# Stepwise mutation of a minibinder against RsfS

The target is ribosomal silencing factor RsfS from a Clostridiales bacterium.

Target sequence: MEKQLLIQKITSILLDKKCKNVLSIDVSEKTDVTEAYVVCSARNPSAAKAAYEELCAKLEPEDVYTAGVDGLREGKWIVMDYGKVIVHIFHTSMRDLYQFEKLWSDEDGKNVTRYEDEE

Starting binder sequence: QRRSEESREKRRRLVIMEMKKYFDSYFDVIEEASDSEGRDELIEEVYEQVREQVDELQEQFREAAEEEEEEEEEEQ

The predicted pose of the binder on its target:
């Protein structure tokens, strides 16, 4: 699956599950190991786990599987490795504390795409 | 081709684990910072450390990939 289509599907699923502050970061010029990160916030660990489950449920029928998952038990920072795209689902308090997207953003923010929260 | 993809998978996992290890090791110090000025400085230090470690891992991966390629050619 093409990177951009995969990002679109992932972000749409996360928004449908009411994840907030959803964004994608193009890191293809910053690292050799992946092309993009998708980052979002979940209001609590149960919501983070539900977002993880929905991604699996929606993508597996399309033959898209994670190569690895980390942090699922605690639900505070779940990482889902889809190869070209790595998904980071943060509990909101941890997202606010770490501000993970700043690590990878260009100074002008041109490598970051923000997706509007659903109301 | 499958073995090459497994190697890339493993490298991604190592980068992810290293990043999480650094953030987690600083978590208590960042959380205990009582105000935003100290917290922001600690976070910036964590960012610098993570960038350096990821860059080092990527250099190691590039060197390992070159050695692996050479070994395969010699074995054929």
């Amino acid at each position: 699956m093409e990177k951009q289509l995969l990002i679109q599907k992932i972000t749409s699923i996360l928004l449908d599950k009411k994840c907030k502050n959803v964004l994608s970061i193009d890191v293809s010029e910053k690292t050799d190991v992946t092309e993009a990160y998708v980052v979002c916030s979940a209001r609590n660990p149960s919501a983070a786990k539900a977002a993880y489950e929905e991604l699996c449920a929606k993508l597996e029928p399309e033959d898209v599987y994670t190569a690895g998952v980390d942090g699922l038990r605690e639900g505070k920072w779940i990482v889902m490795d889809y190869g070209k795209v790595i998904v980071h689902i943060f509990h909101t308090s941890m997202r606010d504390l770490y501000q993970f997207e700043k690590l990878w953003s260009d100074e002008d923010g041109k490598n970051v795409t923000r997706y509007e929260d659903e109301e | 081709q499958r073995r090459s993809e497994e190697s890339r998978e493993k490298r991604r996992r190592l980068v992810i684990m290293e990043m999480k290890k650094y953030f987690d090791s600083y978590f208590d110090v960042i959380e205990e910072a009582s105000d935003s000025e100290g917290r922001d400085e600690l976070i910036e230090e964590v960012y610098e450390q993570v960038r350096e470690q990821v860059d080092e891992l990527q250099e190691q991966f590039r060197e390992a990939a070159e050695e692996e390629e050479e070994e395969e050619e010699e074995e054929q």

All structures and binding changes here are computed by a model that rates predicted interfaces, and none is measured.

## Step 1

Q: What does R11F do in the binder's first helix?

A: It gives a predicted gain and becomes the current lead. Arg11 only grazes the target's Val33, whereas Phe11 packs against it, and an aromatic ring plausibly suits that nonpolar side chain better. The binder's Val54 also picks up target Trp104, and its Gln58 packs against target Asp32.

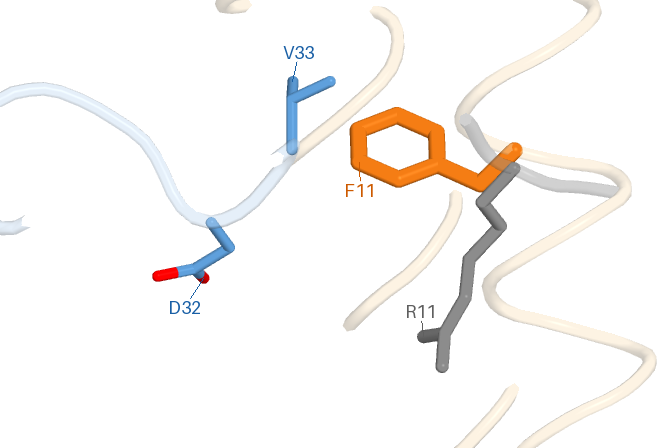
R11F beside target Asp32 and Val33, with the old side chain gray, the new one orange and target residues blue. Each close-up shows one of several predicted models, with close polar atoms joined by dashes; only those that persist from model to model count as bonds in the text.

## Step 2

Q: How does R39F, in the second helix, compare with the current lead?

A: It is level by the score and is not kept. Arg39 skims target Leu97, and Phe39 only skims Leu97 and Gln99, so the ring probably buries little surface. Small shifts elsewhere, including a hydrogen bond from binder Asp24 to target Tyr98, bring no net benefit.

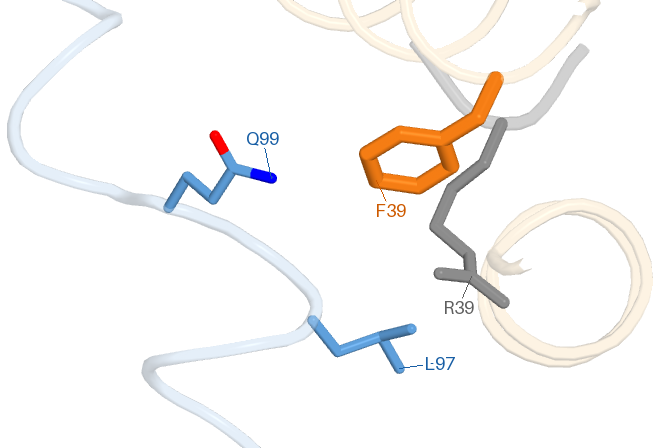
R39F with target Leu97 and Gln99.

## Step 3

Q: What follows from Q1S/D24G/I43L/Q58D?

A: The set is predicted to stabilize the complex, and all four mutations are carried forward. In the second helix, Leu43 packs on target Tyr98 and Gln99, which Ile43 hardly reached. Asp58 keeps the hydrogen bonds to target Thr31 and the Asp32 backbone, although it puts a negative charge near Asp32. Binder positions 1 and 24 make little or no contact before or after. The closer fit of leucine is a plausible cause, but no mutation is tested alone.

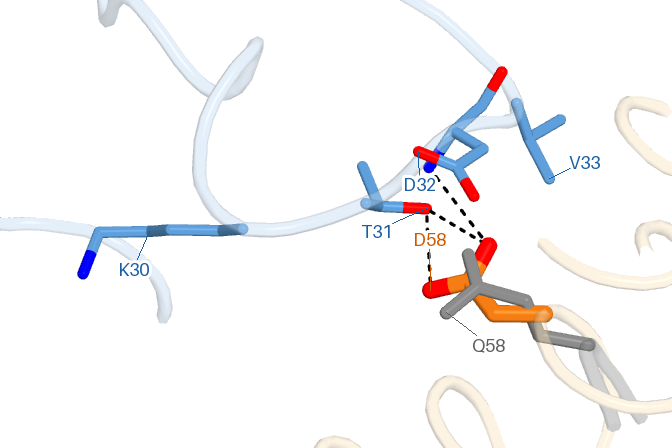
Q58D with target Lys30, Thr31, Asp32 and Val33.

## Step 4

Q: What happens with Y47H in the second helix?

A: The mutation is predicted to be harmless but no help, so the current lead stays. Tyr47 hydrogen-bonds to the backbone of target Tyr98 and Gln99 and packs on Lys102 and Leu103. The smaller His47 keeps the Tyr98 bond and packs on Gln99 and Leu103, which appears to suffice, even though binder Arg51 loses its packing on target Trp104.

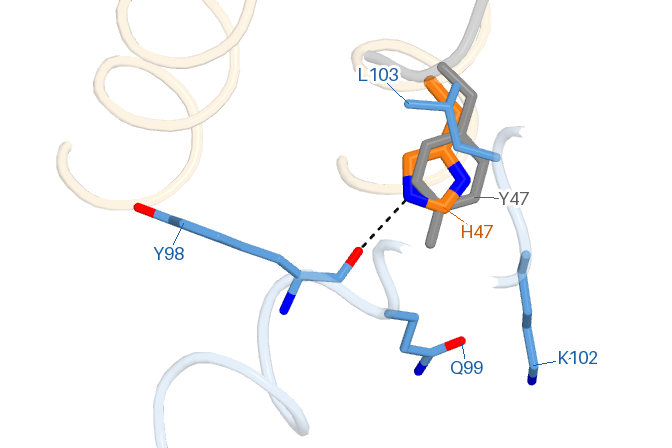
Y47H with target Tyr98, Gln99, Lys102 and Leu103.

## Step 5

Q: How does the combination E9R/Y47H/Q60E fare?

A: No change in binding is predicted, and the set is dropped. Arg9 in the first helix rests on target Ala67 just as Glu9 does, so the reversed charge finds no new partner. His47 repeats its contacts from step 4, and binder position 60 has no steady contact as either residue.

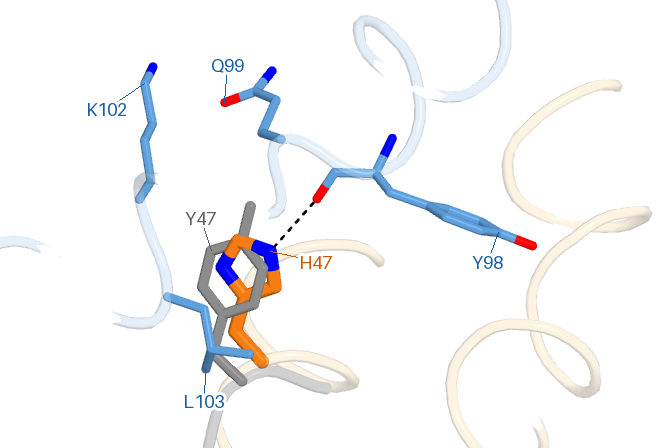
Y47H within this combination, with target Tyr98, Gln99, Lys102 and Leu103.

## Step 6

Q: What is the effect of F11Y/R51F/F61W?

A: This variant is inferior by the score and is set aside. Tyr11 keeps target Val33 and adds Asp32, but Trp61 hardly touches Asp32, where Phe61 packed. Phe51 still lies against target Leu103 and Trp104, yet its ring cannot replace the hydrogen bond from Arg51 to the Leu103 backbone. Binder Arg12 also slips off target Ile86. Any of these losses could contribute.

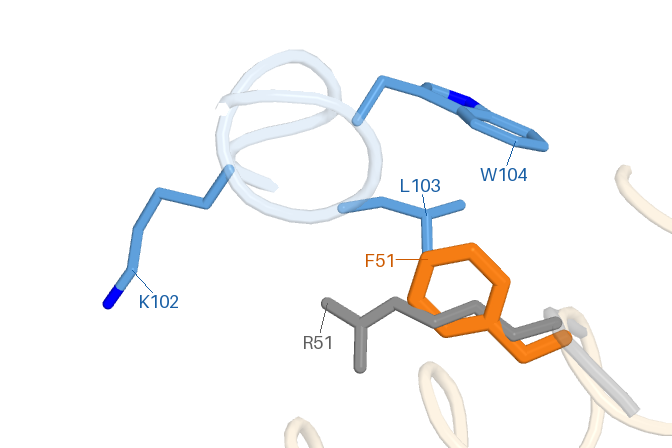
R51F with target Lys102, Leu103 and Trp104.

## Step 7

Q: Where does E9N/F23Y/D55E leave the design?

A: It brings a predicted loss, so the current lead stands. Asn9 loosens the contact with target Ala67, and Glu55 gives up the faint touch of Asp55 on target Lys30. In the first helix, Tyr23 keeps all the contacts of Phe23 with target Trp77, Tyr98 and Phe100. Its hydroxyl may be costly to bury among those rings, but the contacts do not clearly explain the result.

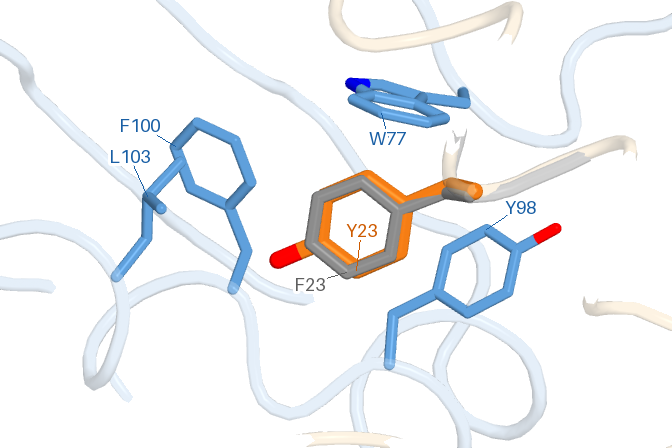
F23Y with target Trp77, Tyr98, Phe100 and Leu103.

## Step 8

Q: What comes of I16Q/V54F/D58Y/F61Y?

A: A large loss is predicted, and the variant is rejected. The model cannot place it reliably, so only the old contacts are known. Binder Ile16 packs on target Val79, Val54 on Trp104 and Phe61 on Asp32, while binder Asp58 hydrogen-bonds to Thr31. Glutamine may be too polar for Val79, and the new rings at 54 and 58 may crowd the interface, but these effects cannot be separated.

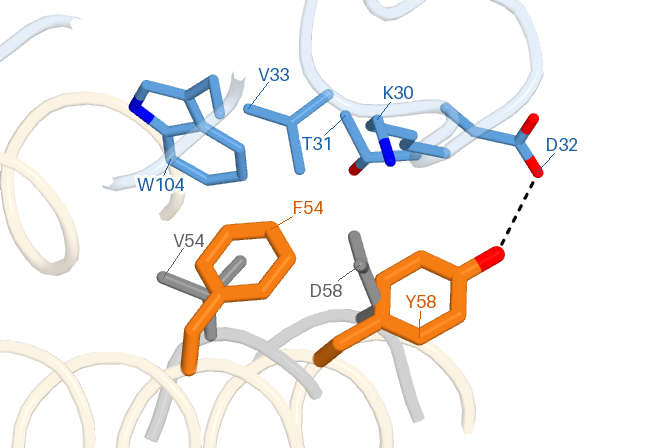
D58Y and V54F with target Lys30, Thr31, Asp32, Val33 and Trp104.

## Step 9

Q: What does E31D/D40A/D58E change?

A: It is expected neither to help nor to hurt, and is not adopted. Binder positions 31 and 40 lose marginal contacts with target Leu97 and Gln99, respectively. Glu58 preserves the hydrogen bonds of Asp58 and adds packing on target Asp32, with the like charges still close. Either acidic side chain seems able to serve this target loop.

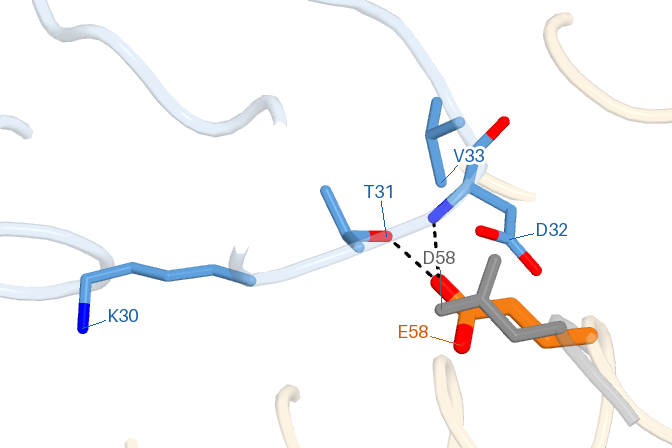
D58E with target Lys30, Thr31, Asp32 and Val33.

## Step 10

Q: What happens when E9G removes a side chain from the first helix?

A: The score shows no real difference, and Glu9 stays. Gly9 loses the packing on target Ala67, while binder Arg12 gains a contact with target Thr34. Glutamate's contact with Ala67 therefore seems to be worth little.

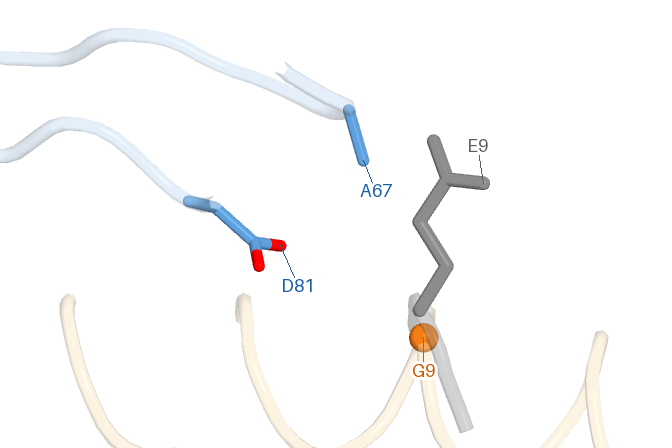
E9G with target Ala67 and Asp81.

## Step 11

Q: How does the design respond to F23E?

A: This mutation is predicted to destabilize the complex severely and is discarded. Phe23 sits against target Trp77, Tyr98 and Phe100, and its backbone hydrogen-bonds to Tyr98. With Glu23, no trustworthy binding arrangement emerges. The likely reason is that glutamate removes the ring packing and brings a charge into a hydrophobic site.

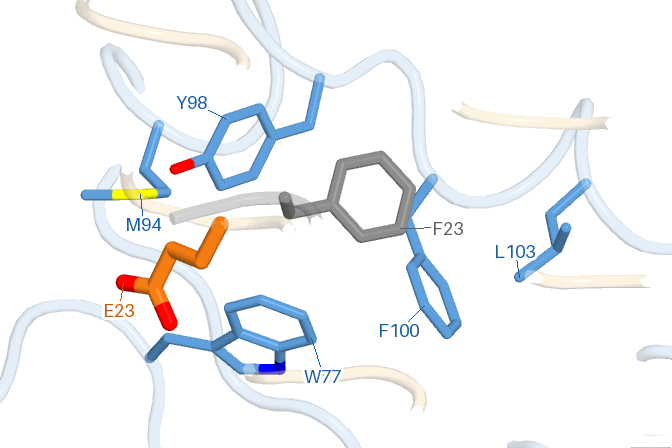
F23E, laid onto the earlier design's pose, with target Trp77, Met94, Tyr98, Phe100 and Leu103.

## Step 12

Q: What is the outcome of R12N in the first helix?

A: It is predicted to be harmless, with no gain, and is not kept. Arg12 forms a salt bridge with target Asp81 and packs on Val33, Gly83 and Ile86. The shorter Asn12 retains Val33 and hydrogen-bonds to Asp81. Binder Arg8, one helical turn away, takes over the salt bridge and the Gly83 contact, which probably compensates.

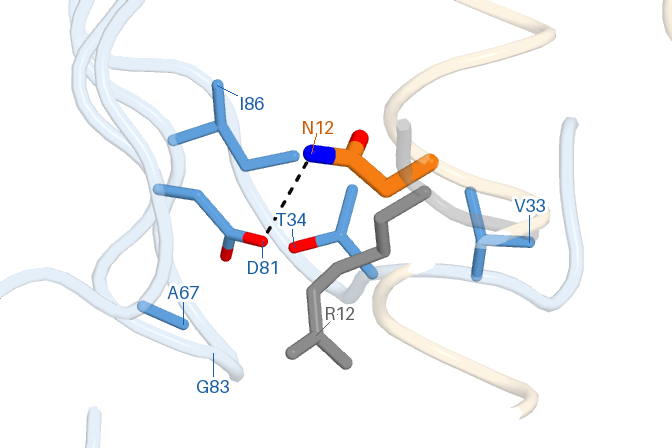
R12N with target Val33, Thr34, Ala67, Asp81, Gly83 and Ile86.

## Step 13

Q: How does Y47W compare with the current lead?

A: It is expected to hurt, so Tyr47 remains. Trp47 keeps the hydrogen bond to the target's Tyr98 backbone and packs on Gln99, Lys102 and Leu103. The bond to Gln99 disappears, as does the packing of binder Arg51 on target Trp104. Histidine loses both without penalty, so the bulk of tryptophan is a likelier cause, though the contacts do not show it.

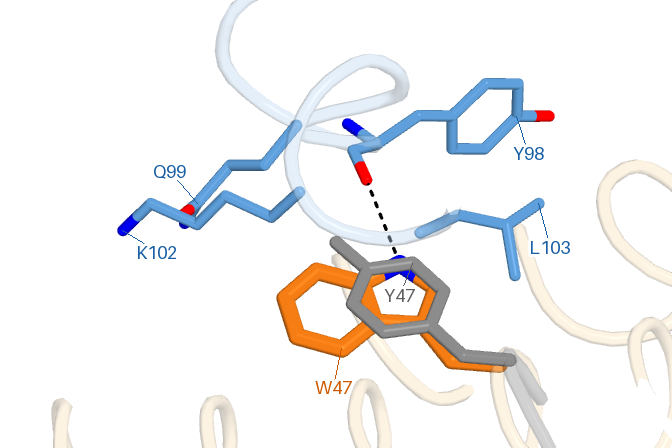
Y47W with target Tyr98, Gln99, Lys102 and Leu103.

## Step 14

Q: What results from E9R/V50I/A65I?

A: The variant is superior by the score and becomes the current lead. Arg9 now hydrogen-bonds to the backbone of target Ala67 as well as packing on it. In the second helix, the larger Ile50 keeps the contact of Val50 with target Leu103, and position 65 remains off the interface. Binder Met19 gains packing on target Leu103 and Trp104, suggesting a better-filled hydrophobic patch. No single mutation can be credited, and E9R also appears in the neutral set of step 5.

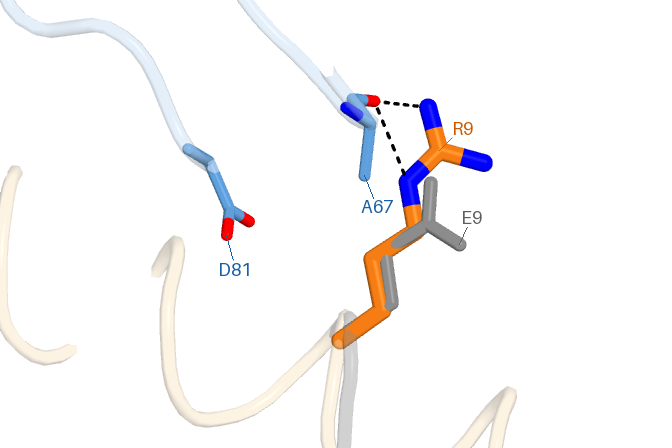
E9R with target Ala67 and Asp81.

## Step 15

Q: What does R12Q/K20A/F23V/L43M do?

A: The set is predicted to be very harmful and is dropped, with no dependable pose to inspect. Ala20 cannot reproduce the salt bridge from Lys20 to target Asp70 or its hydrogen bond to the Trp77 backbone. Val23 is much smaller than the ring it replaces in the aromatic site. These are the likeliest causes, since position 12 tolerates asparagine and Met43 remains hydrophobic, but the blame cannot be divided.

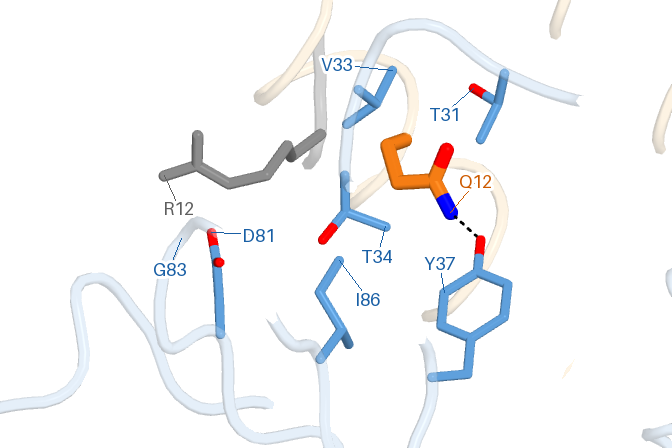
R12Q with target Thr31, Val33, Thr34, Tyr37, Asp81, Gly83 and Ile86.

## Step 16

Q: How does I30L/L43F/R62Q turn out?

A: It is far inferior by the score, and the current lead is unchanged. Leu30 only brushes target Leu97, where Ile30 packed, and Phe43 keeps target Gln99 but loses Tyr98. Gln62 gives up the salt bridge from Arg62 to target Asp32. Binder Met19 and Glu31 also lose their packing on target Leu103 and Leu97, respectively. The altered shapes at 30 and 43 may unseat the binder from this helical region of the target.

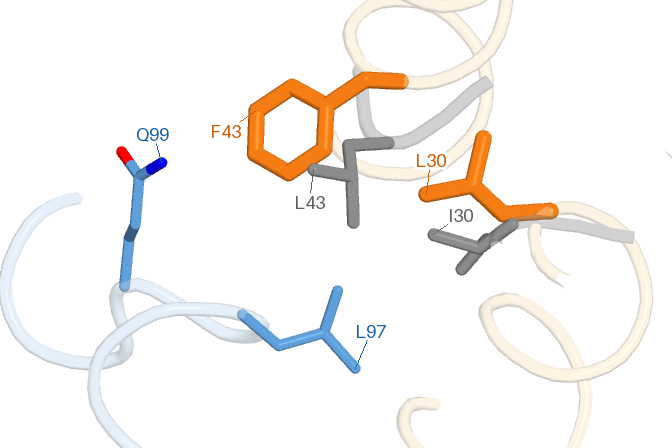
L43F and I30L with target Leu97 and Gln99, with the old binder laid onto the new pose.

## Step 17

Q: What happens when R62E reverses a charge in the second helix?

A: Predicted binding is essentially unchanged, and Arg62 stays. Its salt bridge with target Asp32 gives way to two nearby negative charges, apparently at little cost, perhaps because water screens them. This suggests that the loss in step 16 owes more to binder positions 30 and 43.

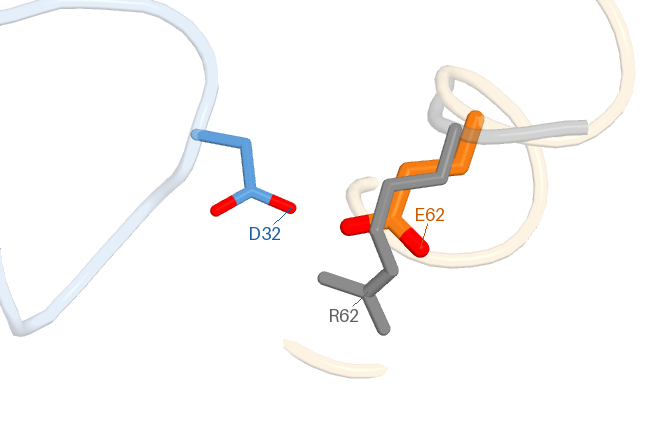
R62E with target Asp32.

## Step 18

Q: What is the effect of E6R, early in the first helix?

A: There is no predicted gain or loss, and the mutation is not kept. Neither Glu6 nor Arg6 makes steady contact with the target, which probably explains why the charge matters so little.

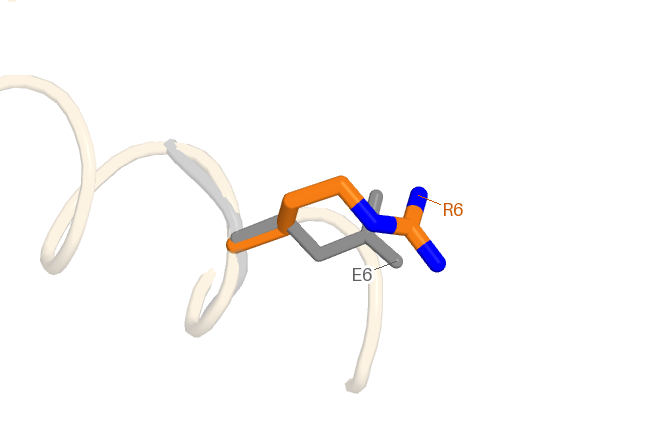
E6R, with no target residue close enough to be drawn.

## The final design and what RsfS wants

The best design is the lead from step 14, carrying Q1S/E9R/R11F/D24G/I43L/V50I/Q58D/A65I. It is far superior to the start by the score, and its interface is predicted with confidence.

Final binder sequence: SRRSEESRRKFRRLVIMEMKKYFGSYFDVIEEASDSEGRDELLEEVYEQIREQVDELDEQFREAIEEEEEEEEEEQ

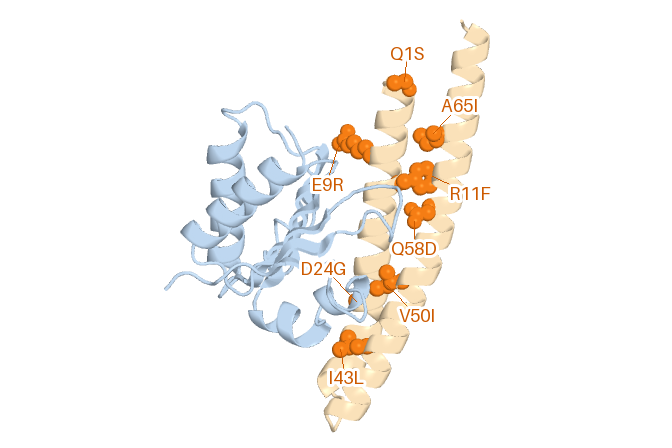
The whole final complex, with the target pale blue, the binder pale orange and side chains that differ from the start as orange spheres.

The predictions favor a hydrophobic center built on binder Phe23, against target Trp77, Tyr98, Phe100 and Leu103. Around it, binder Ile16, Met19, Phe27, Ile30, Leu43, Ile50 and Val54 cover nonpolar surface that includes target Val79, Leu97 and Trp104. Phenylalanine is also favored over arginine at binder position 11, although the final model shows binder Arg8, Arg12 and Phe61 packing on target Val33 in its place.

The favored designs surround this center with polar contacts. Binder Lys20 pairs with target Asp70, and a binder arginine at 12 or 8 pairs with Asp81. Binder Arg51 and a tyrosine or histidine at 47 bond to the target backbone, while aspartate or glutamate at 58 bonds to target Thr31. Charge at binder positions 6 and 62 seems to matter little.

The predictions argue most directly against glutamate at binder position 23 and tryptophan at 47. With less certainty, because the mutations come in groups, they also disfavor other replacements for Phe23, removal of Lys20, a polar residue at 16, leucine at 30, and aromatic rings at 43, 51, 54 or 58.